The target is a bacterial methylated-DNA--protein-cysteine methyltransferase, an enzyme that repairs alkylated DNA by transferring the alkyl group to one of its own cysteines. The site is a mostly helical surface bordered by loops, and the binder is a 64-residue minibinder.

Target sequence: MLTLLIGKMPTPLGELLVVADEQGCLRSVEWQEFEGRMQRLLALHYGKPGFVLREAVNPHGLASALEAYFSGDLGIIDTLPVATGGTAFQRQVWAALRTIPCGQTLSYGALAQQLGVPGASRAVGTANGANPISIVVPCHRVIGANGTLTGYAGGVNRKQWLLHHEGVPGRAPVQHKQQLSLL

Starting binder: DDDFDFDFDFNELFRSEESIRLFYELQELLKGRPSRAELRRLRRKMERAGLISVFRKNFPEYLR

A model of the two together, with the target as the first chain:
Amino acid sequence: MLTLLIGKMPTPLGELLVVADEQGCLRSVEWQEFEGRMQRLLALHYGKPGFVLREAVNPHGLASALEAYFSGDLGIIDTLPVATGGTAFQRQVWAALRTIPCGQTLSYGALAQQLGVPGASRAVGTANGANPISIVVPCHRVIGANGTLTGYAGGVNRKQWLLHHEGVPGRAPVQHKQQLSLL
Amino acid sequence: DDDFDFDFDFNELFRSEESIRLFYELQELLKGRPSRAELRRLRRKMERAGLISVFRKNFPEYLR
């Protein structure tokens, strides 16, 4: 039985759920509107009854760390400990995502090549979409070869906002959609 | 160079435990070179689950 601490925090992109284990490792970061997806991924990775969720204010300081990221301390997410379930292939992809520097992107094909599976860009894209830990495992940093932003579970507008926030060249802010709940 | 974006909503795909399980089967087949029997089996499962469009986008050359 895995005890998980869940907290909420506001962001310019909506409310974010932050889930950590008792050792202080992130197990999920998910937009509140997709809490159902979060619950189903936790059940898939840890079983039923494999875990319990307990509410916590700022579990292990991780919500504060994410707040700092949104406030401009972009490098702080690289310091946060994560622990994931998933298949071996999924974990390889998610680990590789964390090697993409802030302010940079890779194409799906380039990431597949880096992982030693050239030609498997579709498989890499599916693993990218199954990422349980948004932002901290930076699946938003993988884009199409021509710069297209499809394939982000949190929505294209959030992906564009995050890339702009991180200083990726050529990404304009999403002016009329980036704060869907805060305008 | 076979860079590719998926143009489907992952959140819709992750609506149920069954759809996630089928998505993981899909992912496993996408890693390699699946046999036609494996593809036929997955297609049938995904069709019953209402996910035939997801299957077709990922295996466009596949025949019934």

On the target, one side of the site holds Arg37, Arg40, Leu41 and Leu44. The helix carrying Arg122, Ala123, Thr126 and Ala130 runs through the middle, with Phe89, Gln90 and the loop around Tyr152 nearby. The complexes are models, so both the structures and the binding outcomes are predictions rather than measurements. Each design is a single mutation of the current lead, initially the starting binder, and is compared with that lead.

The first design changes aspartate 5 to glutamine, and predicted binding is essentially unchanged. Both side chains only graze the target's Thr150 from a binder loop, so removing the charge seems to matter little. The starting binder remains the lead.

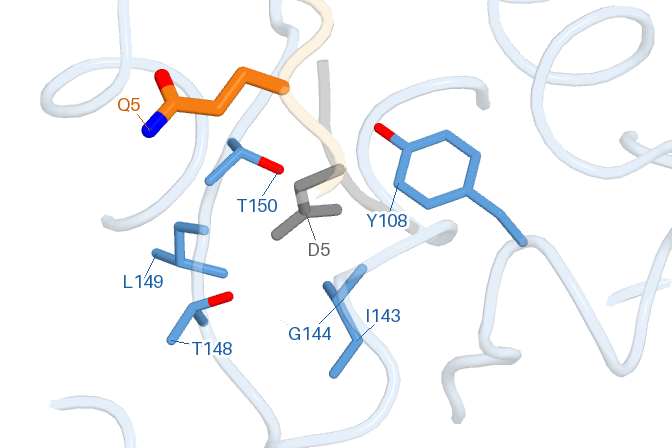
Aspartate 5 to glutamine near target Thr148 and Thr150, with the old side chain gray, the new one orange and target residues blue. Dashes in these pictures mark polar contacts in a single prediction; the text counts only contacts that most of the models share.

Mutating phenylalanine 14 to glutamate is computed to be unfavorable. In the binder's first helix, Phe14 rests against the target's Arg37, Leu41 and Ala130, and its backbone hydrogen-bonds to Arg40. The glutamate variant cannot be placed reliably, but a carboxylate is probably a poor substitute on this partly greasy surface, even with arginines close by.

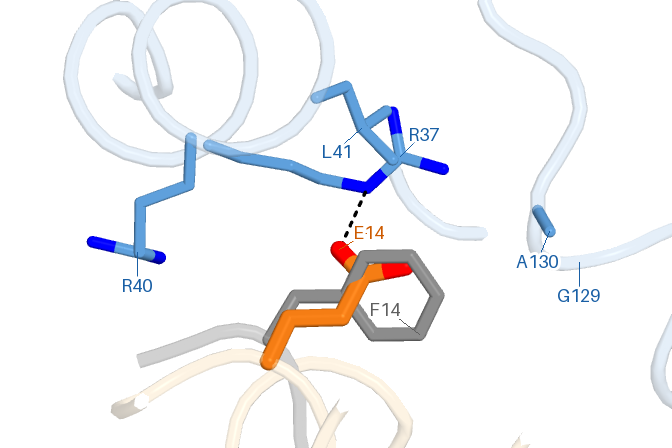
Phenylalanine 14 to glutamate, with target Arg37, Arg40, Leu41 and Ala130.

Changing phenylalanine 4 to methionine comes out about neutral in the prediction. The ring only brushes the target's Tyr108, Ser121 and Arg122. Methionine settles against Arg122, but that brings no clear advantage, and the mutation is not kept.

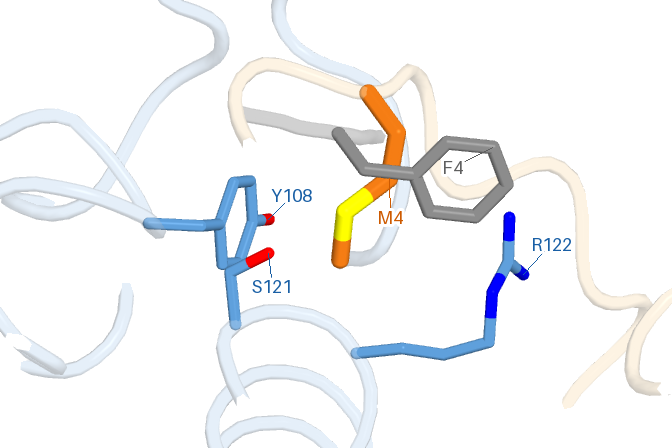
Phenylalanine 4 to methionine, with target Tyr108, Ser121 and Arg122.

Phenylalanine 23 to leucine gives a predicted gain. Both residues lie against the target's Thr126 from the binder's second helix, and binder Ile20 now also reaches target Leu41. The smaller side chain may let the helix sit more snugly. This design becomes the current lead.

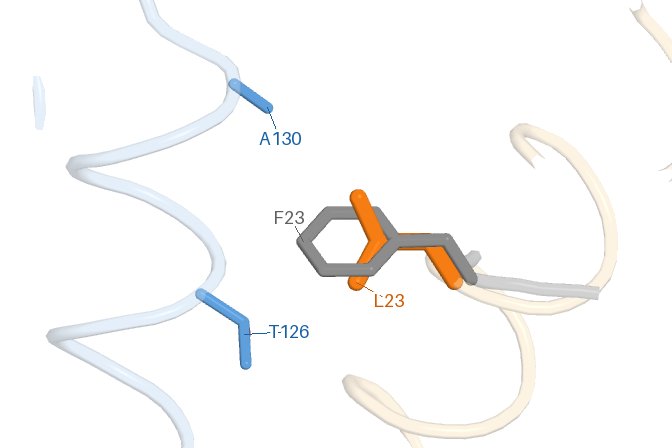
Phenylalanine 23 to leucine, with target Thr126 and Ala130.

With aspartate 1 to glutamate, the computed outcome hardly moves. Neither residue makes a lasting contact with the target from the binder's N-terminus, and the charge is the same. The lead stays as it is.

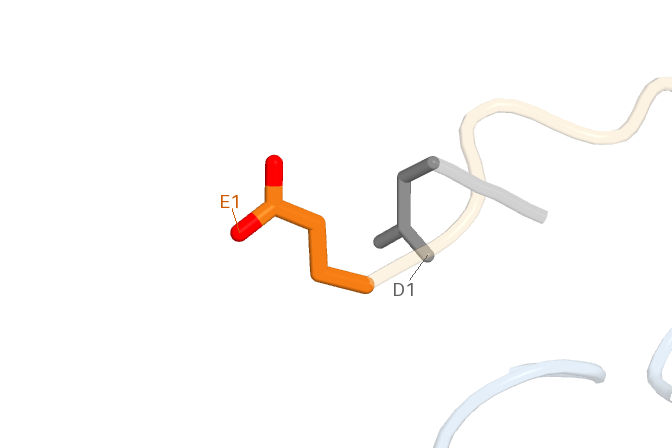
Aspartate 1 to glutamate, with the old binder overlaid on the new pose and no target residue near enough to show.

Replacing phenylalanine 10 with threonine brings a predicted loss. From the binder's first helix, the ring covers the target's Gly129 and Tyr152, whereas threonine merely skims Tyr152 and Ala153. Binder Ile20 and Arg21 also lose touch with target Leu41 and Leu44, respectively. Glycine leaves room for a broad ring, and threonine is probably too short to fill it.

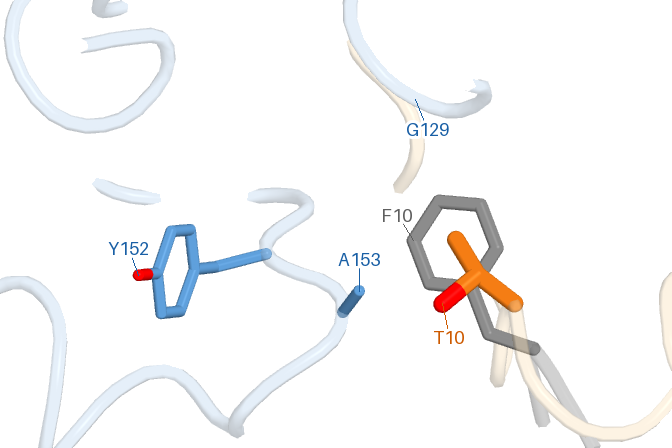
Phenylalanine 10 to threonine, with target Gly129, Tyr152 and Ala153.

Leucine 30 to isoleucine is computed to be favorable. This second-helix position contacts the target's Arg122 and Ala123 either way. Elsewhere, binder Phe8 and Phe59 pick up target Thr126, and binder Glu61 reaches Arg122, so the different branching may help the surrounding residues settle. The current lead now carries Leu23 and Ile30.

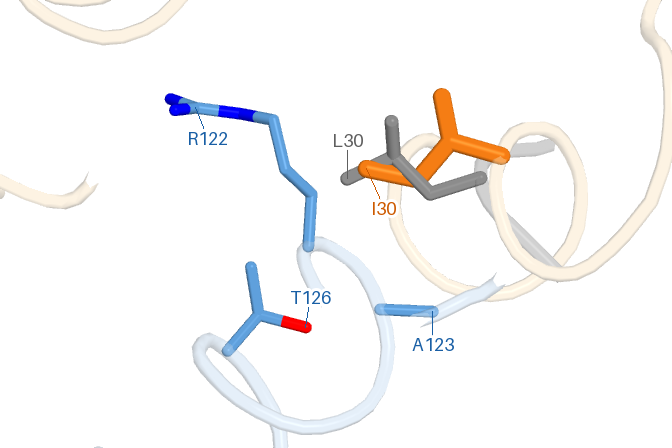
Leucine 30 to isoleucine, with target Arg122, Ala123 and Thr126.

Switching arginine 15 to glutamate produces a large predicted loss. Both residues, in the binder's first helix, only brush the target's Arg40, and binder Phe8 loses its contact with target Thr126. An acid beside an arginine looks attractive, yet no salt bridge forms. These contacts do not explain the size of the drop.

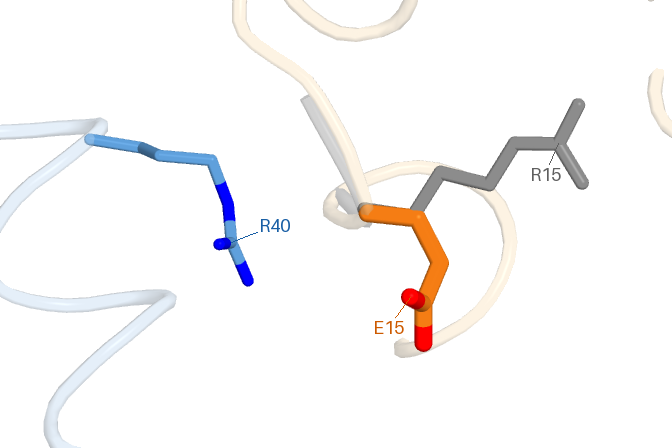
Arginine 15 to glutamate, with target Arg40.

Serine 16 to glutamate is computed to be strongly unfavorable. The serine sits in the loop between the binder's first two helices, just grazing the target's Arg40. The variant has no trustworthy placement, so the cause is uncertain, though the turn may need a small residue.

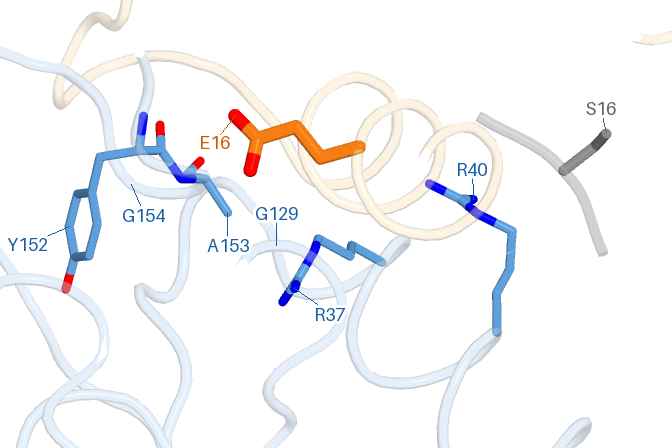
Serine 16 to glutamate, overlaid on the earlier pose, with target Arg37 and Arg40.

A large predicted loss follows from glutamate 17 to valine. At the start of the binder's second helix, Glu17 lies along the target's Arg40 and forms a salt bridge with Lys48. The valine complex is too uncertain to interpret, but a short, uncharged side chain cannot supply that pairing.

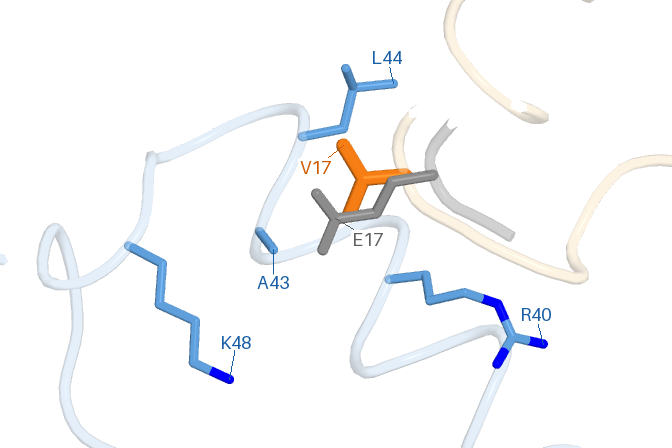
Glutamate 17 to valine, with target Arg40, Leu44 and Lys48.

Aspartate 5 to glutamate makes no real difference to predicted binding. The aspartate has no stable target contact in the current lead, while the longer glutamate touches and hydrogen-bonds to the target's Thr148. Meanwhile, binder Gln27 stops packing against target Thr126. As with glutamine, this loop position seems tolerant, and the lead is unchanged.

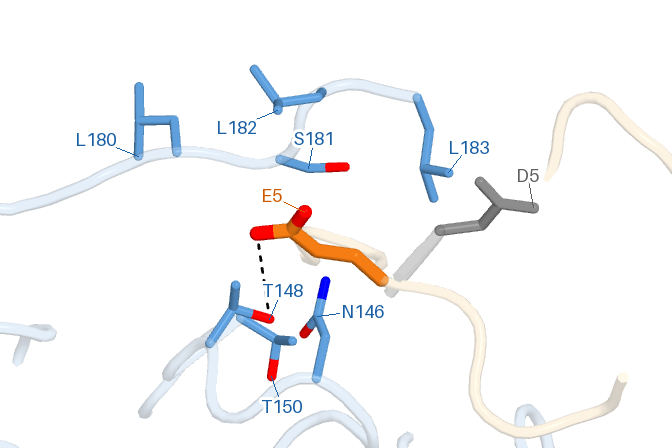
Aspartate 5 to glutamate, with target Asn146, Thr148 and Thr150.

For phenylalanine 59 to tyrosine, the result is a predicted gain. In the binder's C-terminal loop, phenylalanine rests on the target's Thr126. Tyrosine instead lies against Arg122 and hydrogen-bonds to Thr126, plausibly satisfying the threonine's polar group while keeping aromatic packing. Binder Gln27 trades its hydrogen bond with Thr126 for one with target Thr87, and binder Phe8 leaves Thr126. Tyr59 joins Leu23 and Ile30 in the current lead.

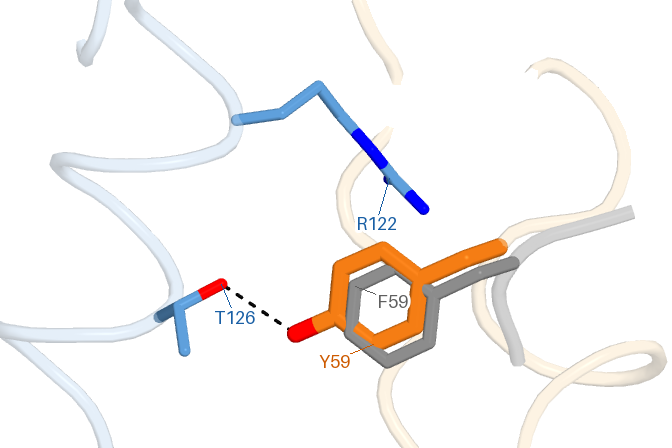
Phenylalanine 59 to tyrosine, with target Arg122 and Thr126.

Serine 19 to asparagine is computed to be highly unfavorable. Neither residue holds a contact with the target, yet binder Phe14 loses target Gly129, Gln27 loses its hydrogen bond to the Ala127 backbone, and Tyr62 loses Arg122. The effect looks indirect, perhaps through a disturbance of the binder's second helix, where this residue sits.

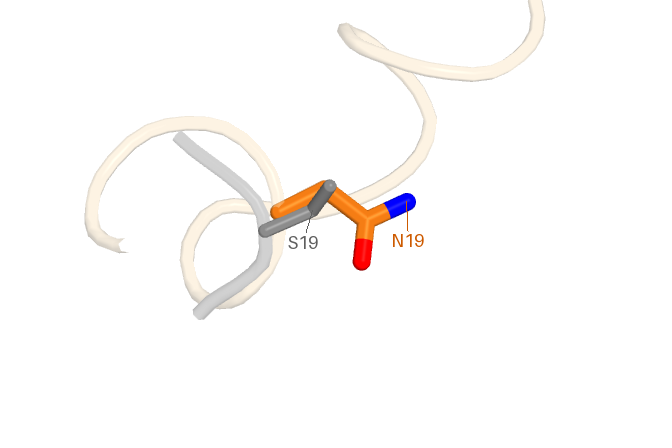
Serine 19 to asparagine, with no target residue near enough to show.

Changing asparagine 58 to phenylalanine leads to a steep predicted loss. This fourth-helix position keeps its backbone hydrogen bond to the target's Arg122, and the ring adds packing on Arg122 and Thr126. Binder Asp1 gains a backbone hydrogen bond to target Ser121. However, binder Gln27 shifts its hydrogen bond from target Thr87 back to Thr126 and stops packing on Ala127, while binder Arg21 leaves target Leu44. The added bulk may displace the second helix.

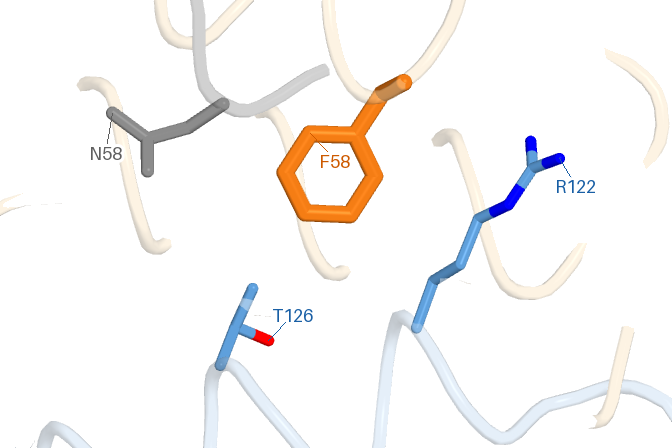
Asparagine 58 to phenylalanine, with the old binder overlaid on the new pose, beside target Arg122 and Thr126.

Tyrosine 59 to serine is computed to be very unfavorable, and the variant has no dependable bound arrangement. Serine keeps a hydroxyl but lacks the ring that lies on the target's Arg122 and extends toward Thr126. Together with the phenylalanine result, this suggests that the hydroxyl helps when an aromatic ring positions it.

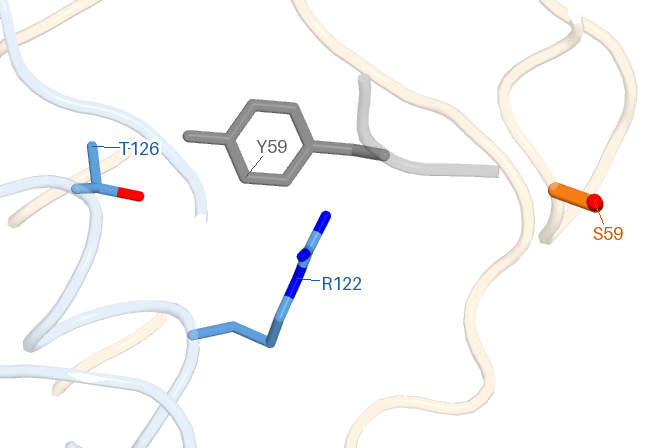
Tyrosine 59 to serine, overlaid on the earlier pose, with target Arg122 and Thr126.

Isoleucine 30 to tyrosine causes a large predicted loss. Isoleucine fits against the target's Arg122 and Ala123, whereas tyrosine only skims Ala120 and Ala123. Binder Asp7 and Gln27 gain contacts with target Thr150 and Ala123, respectively, but the hydrogen bonds from Gln27 to Ala127 and from binder Asn58 to Arg122 disappear. The space seems better suited to a compact aliphatic residue.

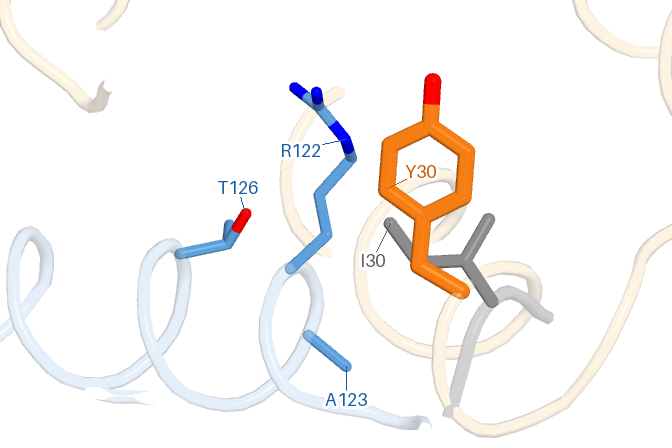
Isoleucine 30 to tyrosine, with target Arg122, Ala123 and Thr126.

The prediction for phenylalanine 14 to isoleucine is a severe loss. In the current lead, the ring spans the target's Arg37, Leu41, Gly129 and Ala130, while the isoleucine variant cannot be positioned with confidence. Since both a charged and an aliphatic replacement fare worse, the ring's size and flat shape probably matter beyond hydrophobicity alone.

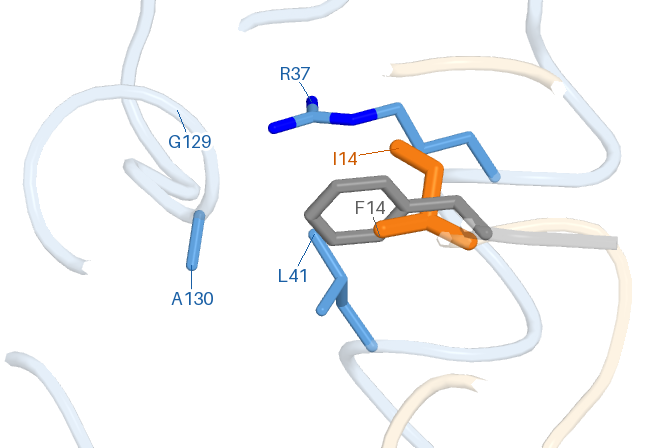
Phenylalanine 14 to isoleucine, with target Arg37, Leu41, Gly129 and Ala130.

Lysine 31 to tryptophan is computed to be strongly unfavorable. From the binder's second helix, lysine lies on the target's Phe89, and tryptophan extends this to Ala88, Gln92 and Val117. Binder Phe10 and Tyr24 also gain contacts. But binder Leu23 and Gln27 both stop packing on target Thr126, and Gln27 loses its hydrogen bond to Thr87. The indole may gain peripheral contact by prying the helix off the center of the site.

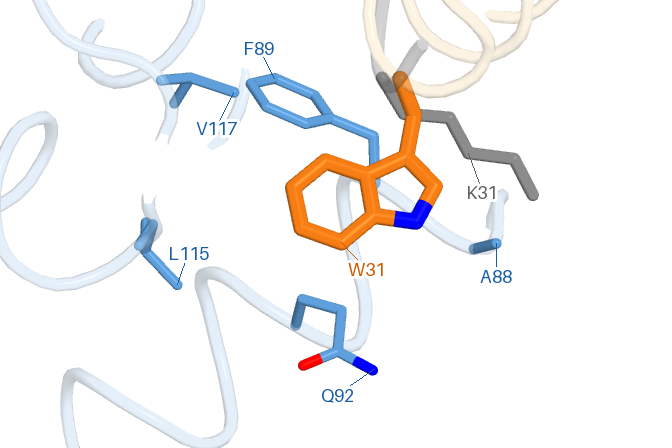
Lysine 31 to tryptophan, with the old binder overlaid on the new pose, beside target Ala88, Phe89, Gln92 and Val117.

The best design overall combines phenylalanine 23 to leucine, leucine 30 to isoleucine and phenylalanine 59 to tyrosine. It shows a large predicted gain over the starting binder, and its interface is modeled with confidence.

Final binder: DDDFDFDFDFNELFRSEESIRLLYELQELIKGRPSRAELRRLRRKMERAGLISVFRKNYPEYLR

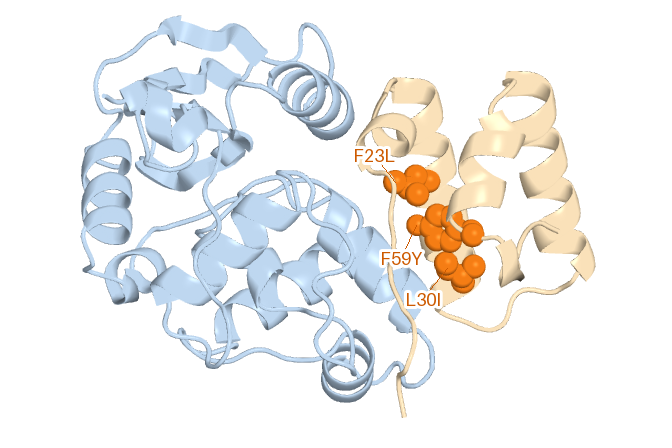
The final complex, with the target pale blue, the binder pale orange and the side chains that differ from the start as orange spheres.

For this target, the predictions favor aromatic rings at binder positions 10 and 14, covering the surface around target Gly129 from Tyr152 to Leu41. Along the target's central helix, they favor compact aliphatic residues, with binder Leu23 on Thr126 and Ile30 on Arg122 and Ala123. Binder position 59 does best with tyrosine, which offers Arg122 a ring and Thr126 a hydrogen bond. Glutamate is preferred to valine at binder position 17, beside target Arg40.

Binder Phe6, Ile20, Tyr24 and Gln27 also carry much of the modeled interface, though none was mutated. Positions 1, 4 and 5 tolerate the replacements tried without a predicted benefit. The predictions argue against bulky aromatics at binder positions 30, 31 and 58, even where they add contacts, and against glutamate at 15 or 16, despite the nearby target arginine. They also favor keeping the binder's small Ser19, although it makes no steady contact with the target.